Designing a minibinder for a YabP/YqfC family sporulation protein

Target, a YabP/YqfC family sporulation protein from Oscillospiraceae: MKRKIKQKIKETLAFPAEVIMDSPKIVLEANYNVWIENYIGIIEYSDKEVKVNTADFIVKITGESLLMDFVTNEDLSISGKITSVVYE

Starting binder: SEEEEDENLAKFLKQLLETDKGAYIFLIVFDSLVAQNPSEKEIEMLIDASKDFKKFAEKHADPENKEELVEEFDEMLEEAEELLEKKKAAQ

Computed backbone of the complex, before any changes:
Amino acid sequence: MKRKIKQKIKETLAFPAEVIMDSPKIVLEANYNVWIENYIGIIEYSDKEVKVNTADFIVKITGESLLMDFVTNEDLSISGKITSVVYE
Amino acid sequence: SEEEEDENLAKFLKQLLETDKGAYIFLIVFDSLVAQNPSEKEIEMLIDASKDFKKFAEKHADPENKEELVEEFDEMLEEAEELLEKKKAAQ
């Protein structure tokens, strides 16, 4: 099934830098969890790739069986088998 | 396990409903959740969440975006309801 507004929403969540926010804190627990404090939004979400927007950069998490197991207005956590974390 | 997966989804959806960003996060993650072959109970949770986020959008979304958001949640609700019917018919 297709979501034709989905791309528009992703663009909105990658909100412009004119919003002043604290720098993110990124914590890796081995290769099975990434905790991100002070995220702006989620740009992309799948079981193989998650992209999270922050004040400083996009955090691209790649792996297998990825899922977001915790989320608040300011923090989130991705668990699964993580193969890479890249700052873009 | 199926029971553990149901508990994880329920916790996640509750967190989204309690988060100001929750409605748009749900829009972004929905396709991934339905692609993971959800159980009947998980599909029912997605239906309930779609109804809750539709009500939230009707009440709180900025006027510029409200109609489009409500239509998207309606489309997601229809998709989840169709998936549930197919899952029940396969039983």

Every structure and effect on binding here is computed, not measured.

1. What happens when the starting binder, the current lead, takes D to N at position 20 and I to V at position 25? Prediction: The calculation strongly disfavors the pair. Binder D20 had hydrogen-bonded through its backbone to target N73, and I25 had rested on target I42. The variant cannot be placed reliably, so neither mutation can be singled out.

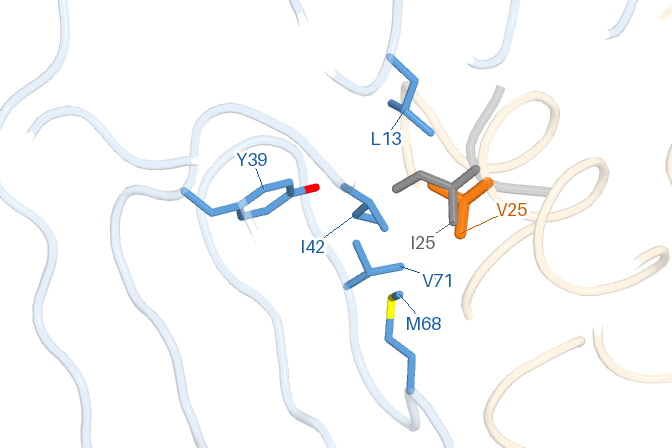
I to V at binder position 25 near target Y39, I42 and M68, with the old side chain gray, the new one orange and target residues blue. In every panel, a dashed line is a polar contact in that particular model; the text follows the consensus of the predictions, so the two can differ.

2. How does the binder fare with K to H at position 21 and E to K at position 72? Prediction: Predicted binding is greatly reduced, and no dependable pose emerges. Binder K21 had hydrogen-bonded to the backbone of target Y39, I40 and N73, which shorter histidine may not reach. Binder K72 also brings positive charge toward the target's basic N-terminus.

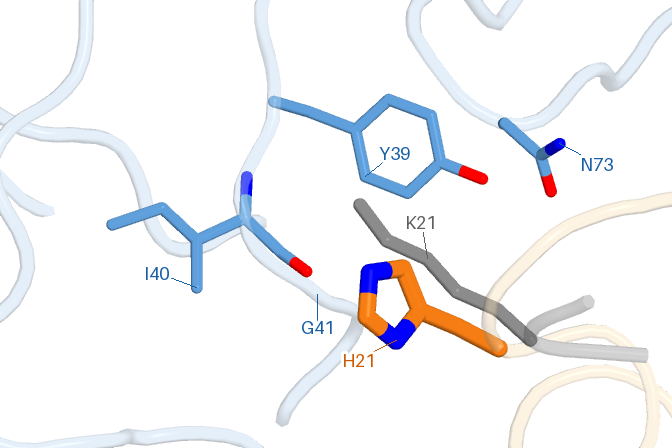
K to H at binder position 21, overlaid on the earlier pose, near target Y39, I40 and N73.

3. What follows from D to E at position 6 and S to G at position 32? Prediction: This variant is disfavored. Binder position 6 makes no lasting contact either way. G32 only grazes target Y45, where serine had packed, although binder Q36 gains target D47. Glycine may also destabilize helix 2.

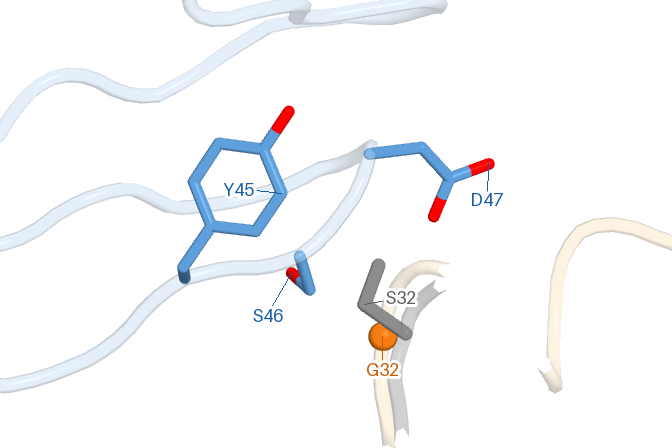
S to G at binder position 32, near target Y45, S46 and D47.

4. What about Q to Y at position 15 with E to Y at position 75? Prediction: Predicted binding is reduced. Binder Y15 keeps target F70 and adds D69 but loses glutamine's hydrogen bond to the V71 backbone. Binder Y75 packs on target K2, which glutamate only brushed. The added aromatic contacts apparently bring no net benefit.

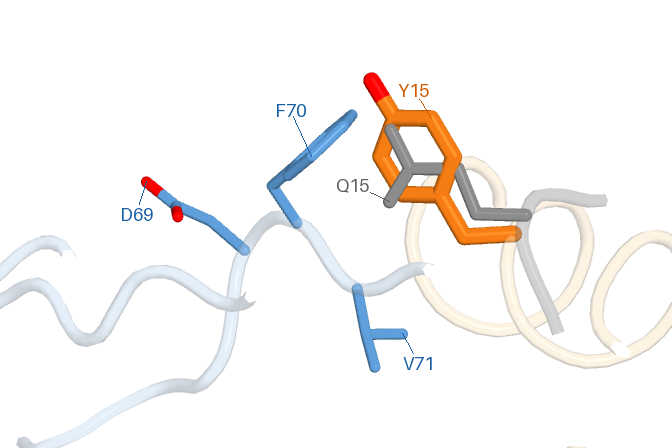
Q to Y at binder position 15, near target D69, F70 and V71.

5. Suppose Q to Y at position 15 comes with E to W at position 72? Prediction: The calculation heavily disfavors this pair and finds no reliable pose. Binder Y15 still allowed a pose in round 4, so suspicion falls on W72, bulky and uncharged where glutamate lightly touched target I5.

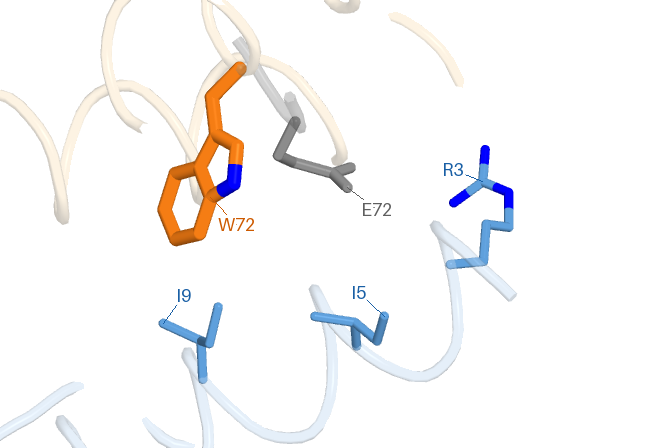
E to W at binder position 72, near target R3, I5 and I9.

6. How do Q to E at position 15 and E to D at position 79 compare? Prediction: Predicted binding drops. Binder E15 retains target F70 and the V71 hydrogen bond, and position 79 has no steady partner. Elsewhere, binder Y24 loses target L13 and I28 loses target K10. Local contacts do not explain the result, though target D69 might repel E15.

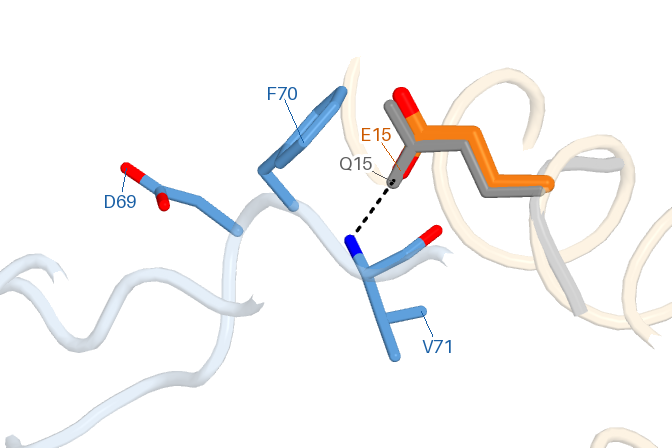
Q to E at binder position 15, near target D69, F70 and V71.

7. What comes of Y to S at position 24 and E to D at position 72? Prediction: The pair is favored and becomes the current lead. Binder S24 gives up target L13 and merely grazes I9. Binder D72, however, packs on target R3 and I5 and hydrogen-bonds to the backbone of K4, I5 and K6. Short, acidic aspartate suits the exposed amides at a helix's start, a plausible benefit, though S24 may contribute.

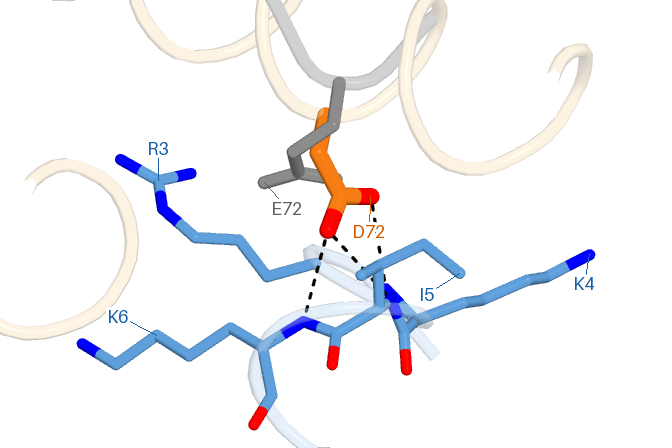
E to D at binder position 72, near target R3, K4, I5 and K6.

8. What is the effect of N to R at position 8 and V to A at position 29? Prediction: Predicted binding is improved, and both mutations enter the current lead. Binder R8 reaches target L67, where asparagine had no steady partner. A29 keeps target Y45, which binder F12 and I28 now also touch while S32 lets go. Alanine may leave that ring more room.

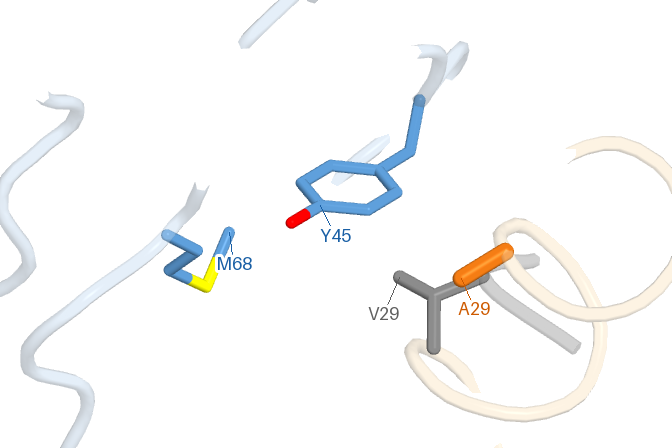
V to A at binder position 29, near target Y45 and M68.

9. Where do K to R at position 11 and I to M at position 28 leave the design? Prediction: Predicted binding is essentially unchanged, and the current lead stays. Binder position 11 loses a faint contact with target D69. M28 keeps target K6, I9, K10, I42 and I43 but drops E44 and Y45, while binder I25 gains target M68. Another hydrophobic residue seems tolerable at 28.

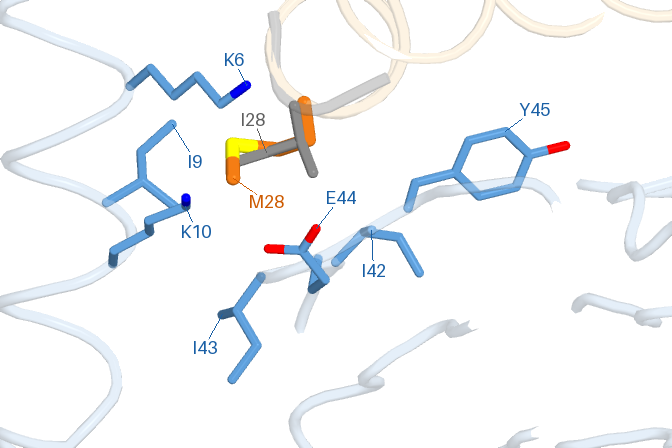
I to M at binder position 28, near target I9, I42, E44 and Y45.

10. How does the calculation treat D to N at position 31 and E to I at position 68? Prediction: It disfavors them. Binder D31 had formed salt bridges with target R3 and K6, while N31 has no steady partner. Binder I68 touches target I9, replacing packing on K4 and I5 and a salt bridge with K8. Removing two acids opposite this basic stretch is the likely cost.

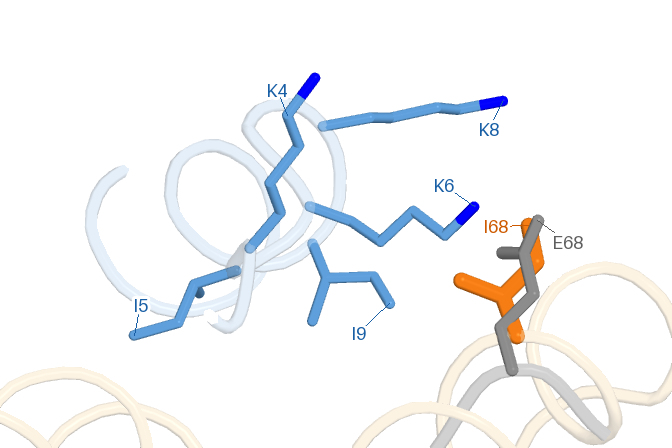
E to I at binder position 68, near target K4, I5, K8 and I9.

11. What results from L to V at position 27 and L to F at position 69? Prediction: The calculation favors this variant, which becomes the current lead. Both binder positions keep target I5, V27 adds target K6, and binder L16 gains target V71. Shrinking one hydrophobic side chain while enlarging the other may fit I5 better, but their effects are not separated.

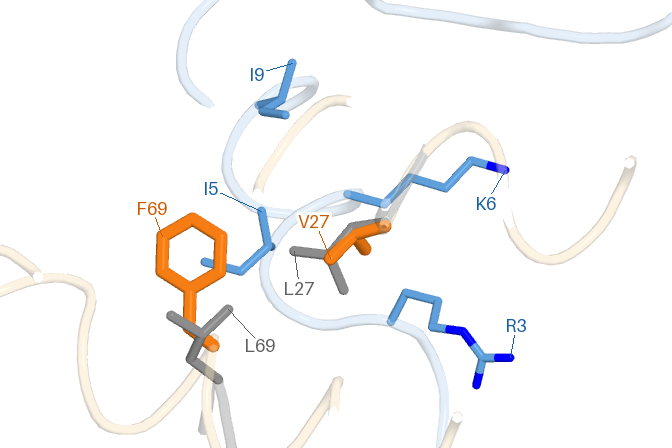
L to V at binder position 27 and L to F at 69, near target I5, K6 and I9.

12. What if Q to E at position 15 accompanies A to L at position 29? Prediction: Predicted binding falls sharply, with no trustworthy pose. Binder Q15 had hydrogen-bonded to target V71, and A29 had packed on target Y45. Since E15 allowed a pose in round 6, leucine crowding Y45 is a reasonable suspect.

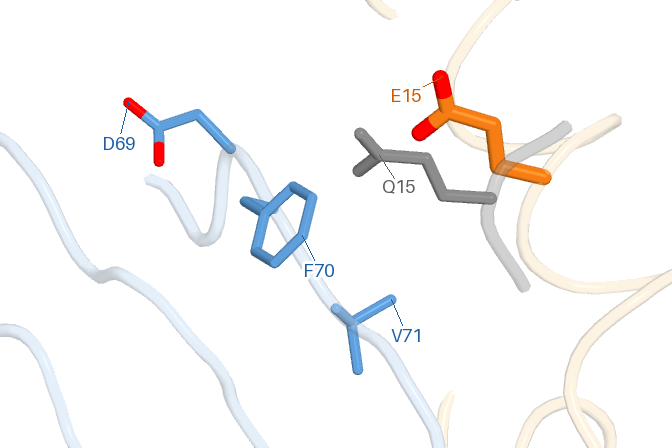
Q to E at binder position 15, near target D69, F70 and V71.

13. How do F to L at position 12 and K to A at position 21 fare? Prediction: The pair is disfavored. Binder L12 keeps target M68 but loses Y45. Binder A21 only skims target I40, giving up lysine's three backbone hydrogen bonds. Both smaller side chains shed contacts, so either could be responsible.

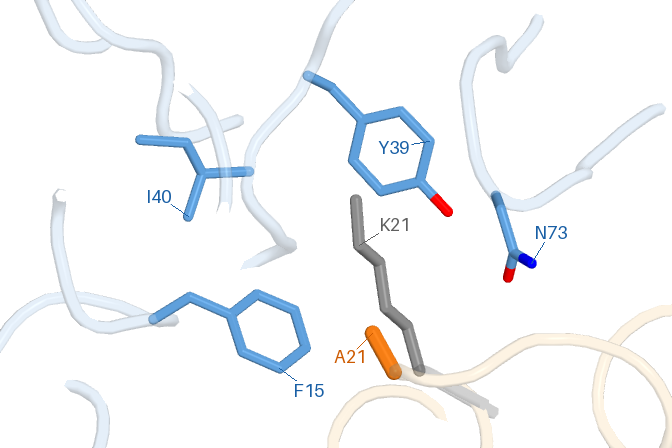
K to A at binder position 21, near target Y39, I40 and N73.

14. What happens with F to V at position 30 and E to Q at position 64? Prediction: Predicted binding is much reduced. Binder F30 and E64 lose only glancing contacts with target R3 and K8, respectively. Elsewhere, binder K21 stops packing on target I40, and E71 loses its salt bridge with target K4. These changes hardly explain so large a drop; F30 might support the binder's own fold.

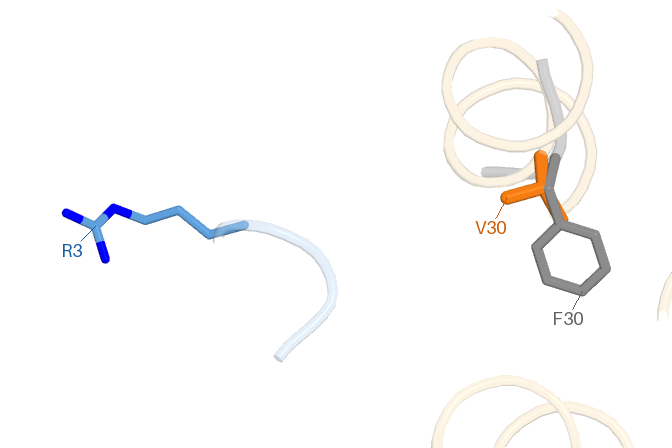
F to V at binder position 30, near target R3.

15. What about I to W at position 25 with I to M at position 28? Prediction: The calculation strongly disfavors the combination. Binder W25 spreads from target I42 onto Y39 and G41, while M28 loses the target strand from I42 to Y45 and touches K6, I9 and K10. Binder K21 loses its hydrogen bond to target Y39. Because M28 was tolerated in round 9, tryptophan's bulk probably displaces its neighbors.

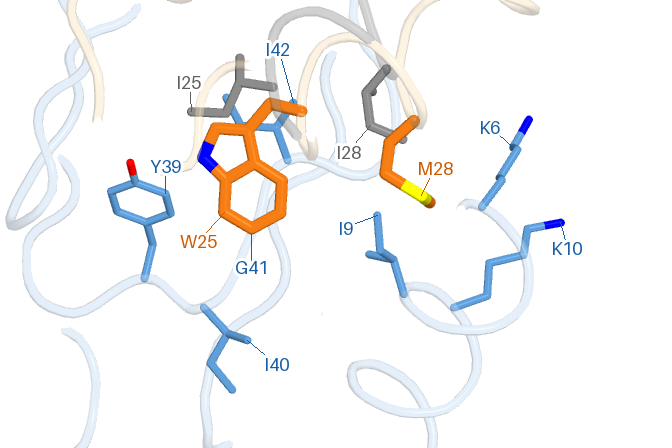
I to W at binder position 25 and I to M at 28, near target I9, Y39 and I42.

16. What follows from F to G at position 12 and I to K at position 28? Prediction: Predicted binding is greatly reduced, and the pose becomes uncertain. Binder F12 had covered target Y45 and M68, while I28 lay against target I9 and I42 through Y45. Deleting a ring and adding a charge probably both disrupt this largely hydrophobic patch.

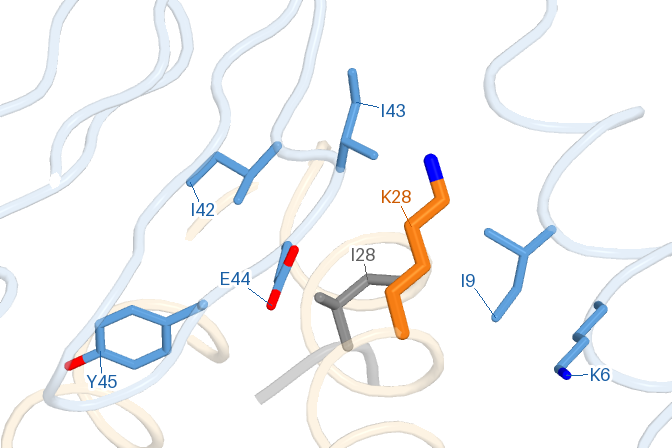
I to K at binder position 28, near target I9, I42 and Y45.

The best design carries the mutations from rounds 7, 8 and 11 and is strongly favored over the start, with a confidently predicted interface.

Final binder: SEEEEDERLAKFLKQLLETDKGASIFVIAFDSLVAQNPSEKEIEMLIDASKDFKKFAEKHADPENKEEFVEDFDEMLEEAEELLEKKKAAQ

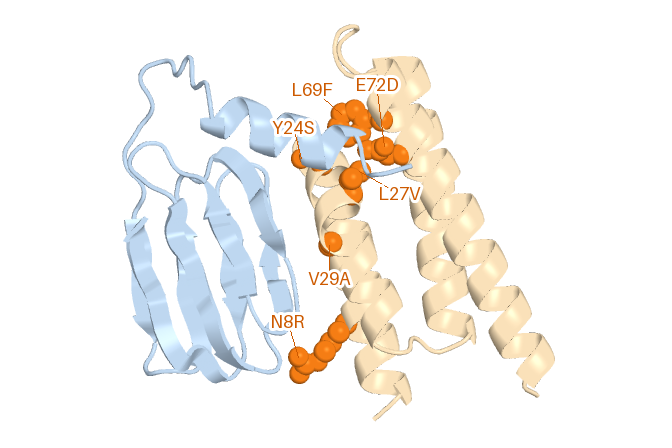
The final complex, with the target pale blue, the binder pale orange and side chains that differ from the start as orange spheres.

The predictions favor a hydrophobic center: binder F12 on target Y45 and M68, medium-sized side chains at binder 25 and 28 against target I42, and small A29 beside Y45. Binder V27 and F69 meet target I5, and R8 reaches target L67. Along the edge, binder Q15 and K21 supply hydrogen bonds to the target backbone.

At the target's basic N-terminus, the predictions favor binder acids: D72 against the backbone of K4 and I5, with D31, E68, E71, E75 and E79 forming salt bridges to R3, K4 or K8. Although mutations were tested only in pairs, the calculations suggest avoiding extra bulk at binder 25, 29 and 72, smaller residues at 12, 21 and 30, replacement of Q15, charge at 28, and loss of the acids facing that basic stretch.